Q: The target is a DUF4349 domain-containing protein from Pelotomaculum sp. PtaB.Bin117: MLSNGINVTSTNLTLAVDDLAGARAKAVKLAYSYGAVMQMFPEEQSGSKKVATIRLTVASEQAAGSITELAGIGALIERKDENKDITSYYNETLIKYHDTQAQINSAGGGEERQRLAALAASYKQQLDDWNAEAGKRVITLRLEDK

The starting design is a 65-residue minibinder: QAFVFYFSADSKNAKEQLEKGMRIFEKNKDKMSPSDRQIFLLMLEQLAENGGLKKAFKEFKKKLQ

Predicted starting complex, target first:
Amino acid sequence: MLSNGINVTSTNLTLAVDDLAGARAKAVKLAYSYGAVMQMFPEEQSGSKKVATIRLTVASEQAAGSITELAGIGALIERKDENKDITSYYNETLIKYHDTQAQINSAGGGEERQRLAALAASYKQQLDDWNAEAGKRVITLRLEDK
Amino acid sequence: QAFVFYFSADSKNAKEQLEKGMRIFEKNKDKMSPSDRQIFLLMLEQLAENGGLKKAFKEFKKKLQ
């Protein structure tokens, strides 16, 4: 019976910080200490503020402690918790992956086959990312320079 | 589009993760701000320290100059 879905549980933390570079460095070191899988995003400008985002995936048993330590990097502006059932997105992407593989088998050559291979790799990476995040806590840390 | 690099504290794959990260950095460094380059290099340094690969990382940094 299909009572189980594929779920990603997320915590979004937005902090105001005095020293963005120092705060980013502290977040990286903390993520490393948790054994987190970490995704770094380019620093952005949002209005008059510099913003840096770091996305971490931590084991469920470490979630409460890690959220507490990460929130302590700066002044908490916002915390938002979500749970997403990504089953439909996952299944749709899996179908696209298999369809793309089938197209590779019928491709005439060269550039078209290479394009399709790159597309299949992209779908595979998304599926692998979701598999890694399922049943864990995803923490998105948005650091805003004061 | 976000620049994404995955790593973990699991030292089992530290060499592989460091080599992948170094390739990603070289490919993208000209598109990164100075602050983004600094943070990415900090991430690689952490991997190198835990993997006993500090010499390899030092050589990589020299090559970048």

Where do they meet?

A: The binder's first strand lies along target strand V37 to F41, while its second helix faces the target helix carrying R24, V28 and Y32. All structures and outcomes here are computed, not measured.

Q: Would the A2M and A9R variant be a stronger or a weaker binder?

A: Neither; it is predicted to be equivalent, so the start remains the running best. Methionine reaches target F41, where alanine only grazed target P42, and arginine keeps position 9 against target Y32. Binder Y6 loses its hydrogen bond to target Q39, perhaps offsetting the added packing.

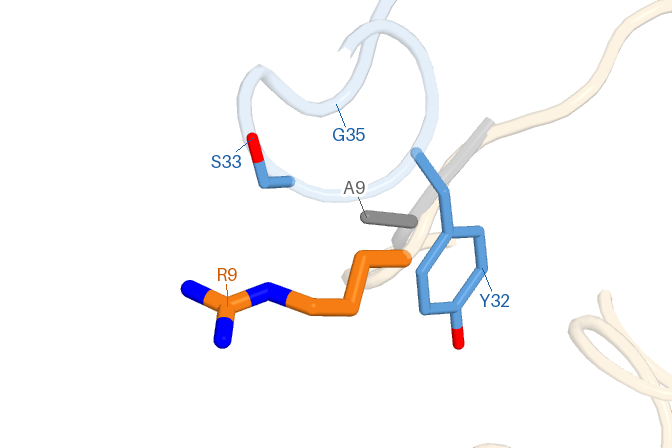
A9R beside target Y32, S33 and G35, with the old side chain gray, the new one orange and target residues blue. Each close-up shows one of several predicted models, with close polar atoms joined by dashes; the discussion ignores those that don't recur across predictions.

Q: How does F3Y with Q46L compare with the running best?

A: It outperforms it in predicted affinity, and both swaps are kept. Tyrosine still rests on target M40 and P42, and its backbone now hydrogen-bonds to that of M40. Leucine stays on target Y32, adding a backbone hydrogen bond there and contact with target K29. Binder F7 loses its backbone bond to target M38, but new strand pairing or a greasier helix face may outweigh that.

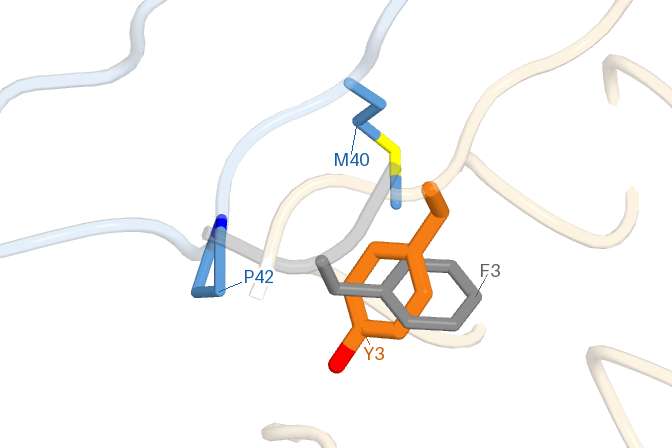
F3Y beside target M40 and P42.

Q: After L47A and N50E, does binding go down?

A: No, it stays level in the prediction, and neither swap is kept. Position 47 only brushes target Y32 before and after, while glutamate reproduces asparagine's hydrogen bond and packing with that tyrosine.

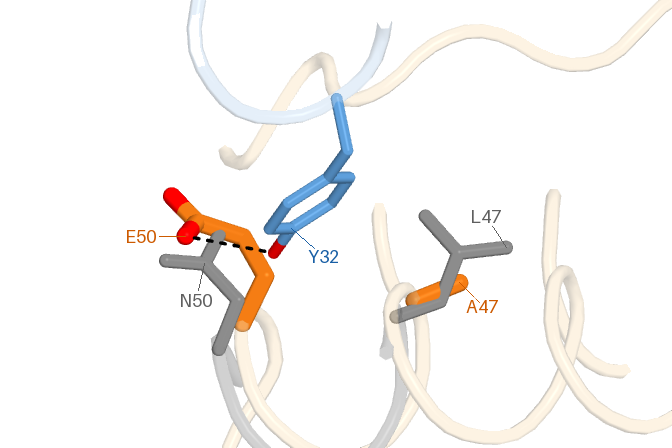
N50E and L47A beside target Y32.

Q: Would Y3F with K61L be stronger or weaker?

A: Neither, by the prediction, so the running best stands. Phenylalanine gives up the backbone bond to target M40 and most of the packing, while position 61, on the third helix, has no lasting target contact either way. The contacts don't explain why that loss costs so little.

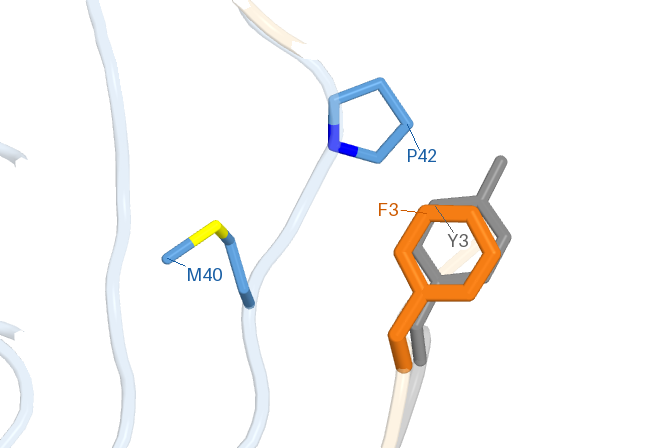
Y3F beside target M40 and P42.

Q: How does N50K compare in affinity?

A: It is predicted to beat the running best and takes its place. Lysine lies against target Y32 without asparagine's hydrogen bond, and binder L46 loses its backbone bond there too. A long, positively charged side chain can suit an aromatic ring, which might explain why the glutamate variant showed no such gain.

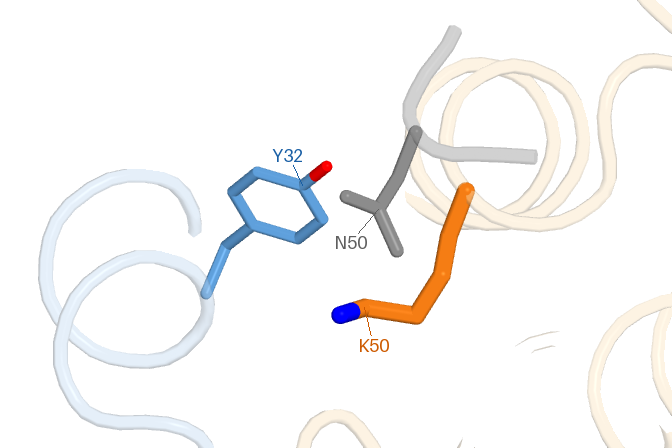
N50K beside target Y32.

Q: Does binding drop after D36E?

A: Yes, predicted binding drops, so aspartate stays. On the second helix, it forms a salt bridge with target R24, touches target P42 and hydrogen-bonds to the backbone of target E43. Glutamate engages only E43, and binder F40 slips off target M40. With the charge unchanged, the extra length is the likely problem.

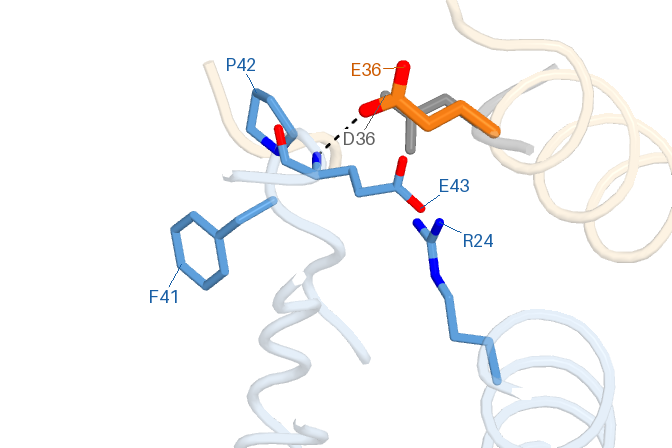
D36E beside target R24, F41, P42 and E43.

Q: Would F7A make a stronger or a weaker candidate?

A: Weaker, the prediction says, and it is dropped. From the loop after the first strand, phenylalanine nestles among target A31, Y32, G35 and M38. Alanine keeps the backbone bond to target A36 but no longer reaches A31 or G35. The ring probably fills space between the target's helix and strand.

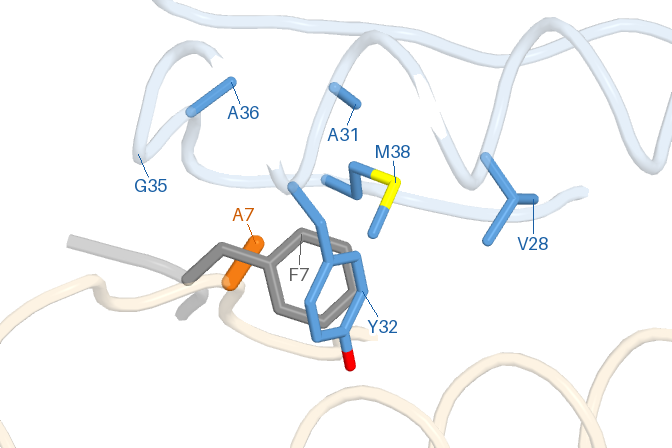
F7A beside target A31, Y32, G35, A36 and M38.

Q: How does D36E with I39V compare with the running best?

A: It falls short in predicted affinity and is set aside. Glutamate again loses the salt bridge to target R24, and here sits near the like charge of target E43. Valine holds target R24 and M40 but loses isoleucine's contact with target A25. Since D36E is unfavorable alone, valine's share is unclear.

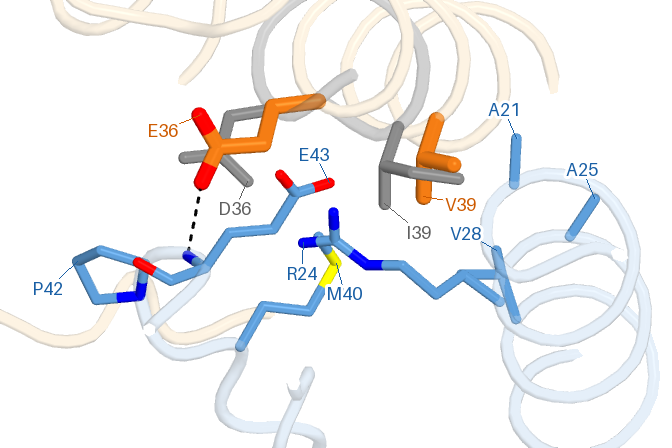
I39V and D36E beside target R24, A25, M40, P42 and E43.

Q: With Y6H and M43A, does binding go down?

A: No, it is predicted to go up, making this the running best. Histidine touches target V37 as tyrosine did. Alanine gives up most of methionine's packing against target V28, M38 and M40, while binder F5 gains contact with target M38 and binder V4 eases off target Q39. Less bulk on the helix may let the strand settle differently, though neither swap is tested alone.

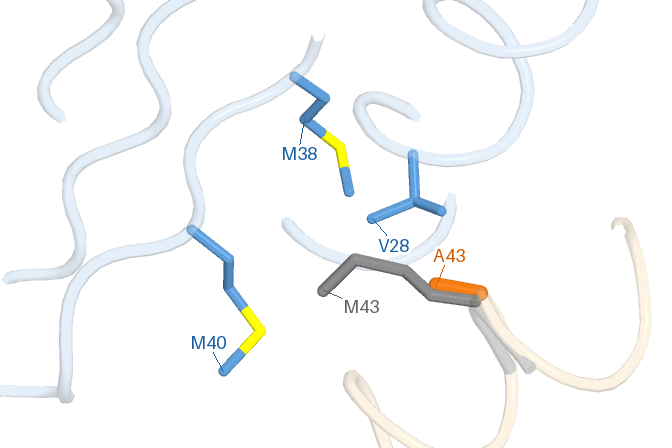
M43A beside target V28, M38 and M40.

Q: Would S35V with L46I be stronger or weaker?

A: Weaker, as modelled, so neither is kept. Valine cannot make serine's hydrogen bonds to target R24 and E43, and touches target A21 instead. Isoleucine keeps target Y32 and adds target K29, but binder S8 loses its backbone bond and packing with target G35. Both new residues branch close to the backbone, which helices tend to dislike, so either could contribute.

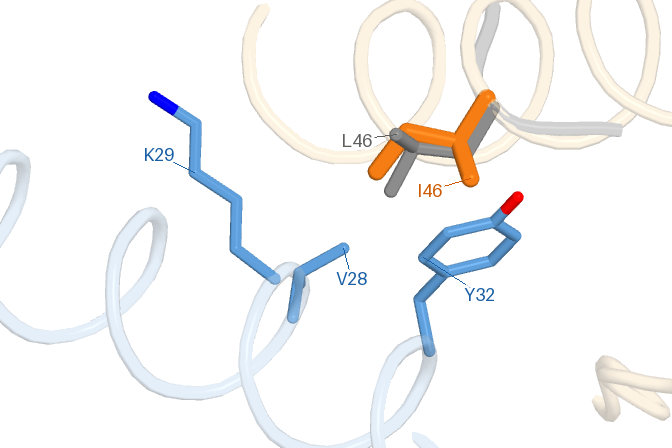
L46I beside target V28, K29 and Y32.

Q: How does I39Y with A43W measure up?

A: Its predicted affinity falls far short of the running best, which stands. Tyrosine adds packing and a hydrogen bond with target A21, and tryptophan presses on target V28, A31, Y32 and M38, where alanine made little contact. Yet binder F5 loses its packing on target M38, and binder S8 its backbone bond to target G35. The added bulk may wedge the strands apart.

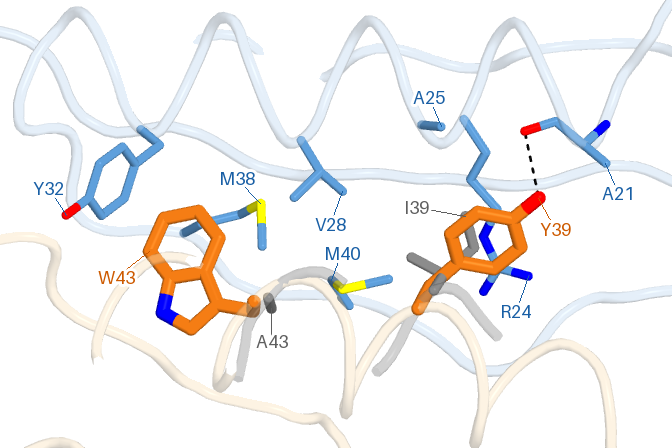
I39Y and A43W beside target A21, R24, V28, Y32, M38 and M40.

Q: Do A2S and S8D lower binding?

A: No, computed binding stays level, and they are not adopted. Serine keeps alanine's contact with target F41 and adds a hydrogen bond to target Q39. Aspartate, in the loop beyond the strand, loses the backbone bond to target G35. The gain and loss may cancel.

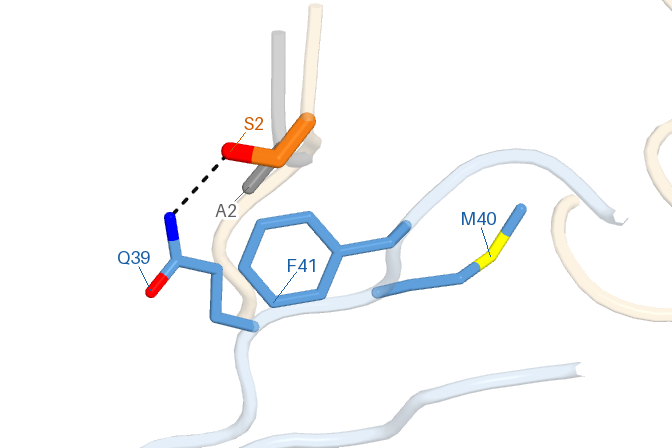
A2S beside target Q39, M40 and F41.

Q: Would F5Q with F40L bind more strongly or more weakly?

A: Far more weakly, by the prediction, so both are dropped. Glutamine retains the backbone bond to target M38 but loses the ring's packing there, and binder A2, F7 and S8 lose contacts too. Position 40 only skims target M40 with either side chain. A polar residue at position 5 may unsettle the whole strand, though this pair cannot prove it.

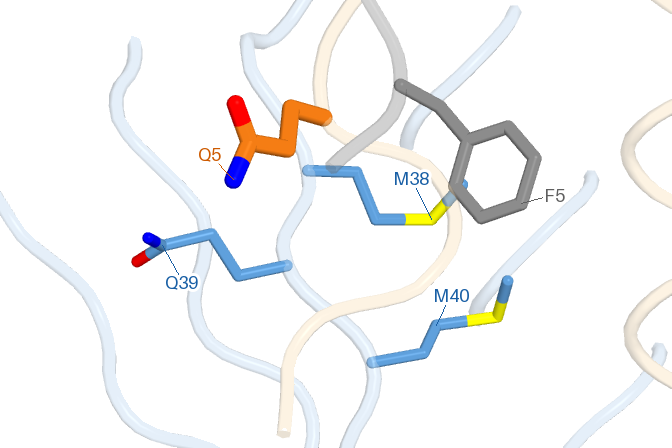
F5Q beside target M38, Q39 and M40.

Q: How does F40H compare with the running best?

A: It matches it closely in predicted affinity and is not kept. Histidine, like phenylalanine, hardly meets target M40. Elsewhere, binder F5 and L46 gain packing while binder S35 loses its hydrogen bond to target R24. This tolerance points toward F5Q as the previous variant's problem, although leucine need not behave like histidine.

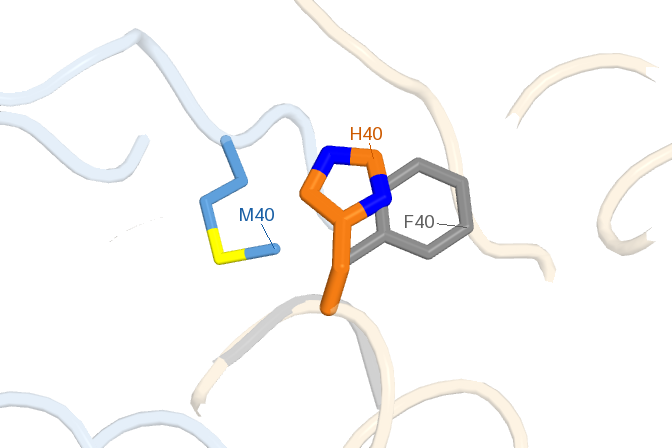
F40H beside target M40.

Q: After V4L and D36S, does binding fall?

A: Yes, it is predicted to fall, and the running best stays. Leucine sits more fully on target V37 and Q39 than valine did. Serine, however, trades the salt bridge with target R24 for a hydrogen bond and loses target P42 and E43. That fits a need for aspartate, though V4L could also contribute.

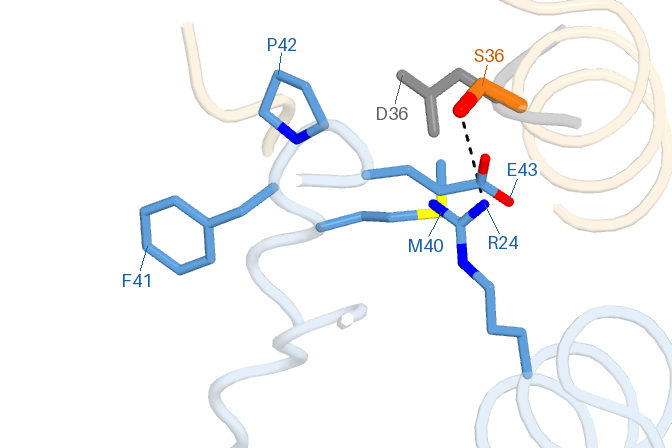
D36S beside target R24, P42 and E43.

Q: Would D10T with S35G be stronger or weaker?

A: Neither; the prediction is about the same, and the swaps are not kept. Loop position 10 has no stable target contact either way. Glycine loses serine's hydrogen bonds to target R24 and E43, while binder S33 picks up E43, perhaps compensating. Losing those bonds therefore seems insufficient to explain the earlier S35V and L46I result.

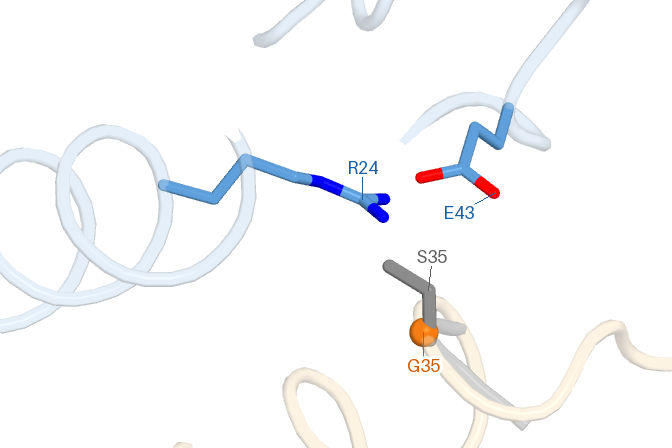
S35G beside target R24 and E43.

Q: Which design is best overall?

A: The one carrying F3Y, Y6H, M43A, Q46L and N50K. It is predicted to bind far better than the start, with a confidently modelled interface. Its sequence is: QAYVFHFSADSKNAKEQLEKGMRIFEKNKDKMSPSDRQIFLLALELLAEKGGLKKAFKEFKKKLQ

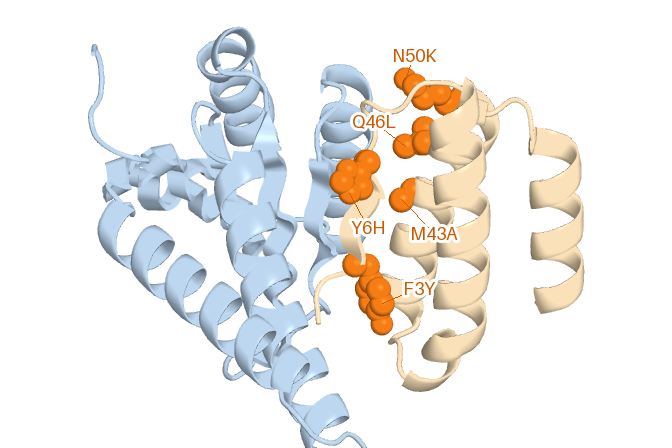
The final complex, with the target pale blue, the binder pale orange and side chains that differ from the start as orange spheres.

Q: What does this target want from a binder?

A: The predictions favor backbone pairing along its strand and adjoining loop, with binder Y3, F5, F7 and S8 bonded to target M40, M38, A36 and G35, respectively. They favor a large hydrophobic ring at binder position 7, and probably at 5.

On the binder's second helix, they favor a short acidic side chain, D36, against target R24, and lysine at 50 against target Y32. Between these, binder I39, L42 and L46 cover the target helix with medium-sized hydrophobic groups beside a small A43. Position 42 is never varied, though, and the evidence for 39, 43 and 46 comes from paired swaps. Binder positions 2, 9, 10, 47 and 61 appear tolerant of the swaps tried.

The predictions argue against lengthening D36 or shrinking F7 and, less certainly, against removing the charge at 36, making 5 polar or combining valine at 35 with isoleucine at 46. They strongly disfavor bulky aromatics at 39 and 43 together, where extra helix contact appears to come at the strand's expense.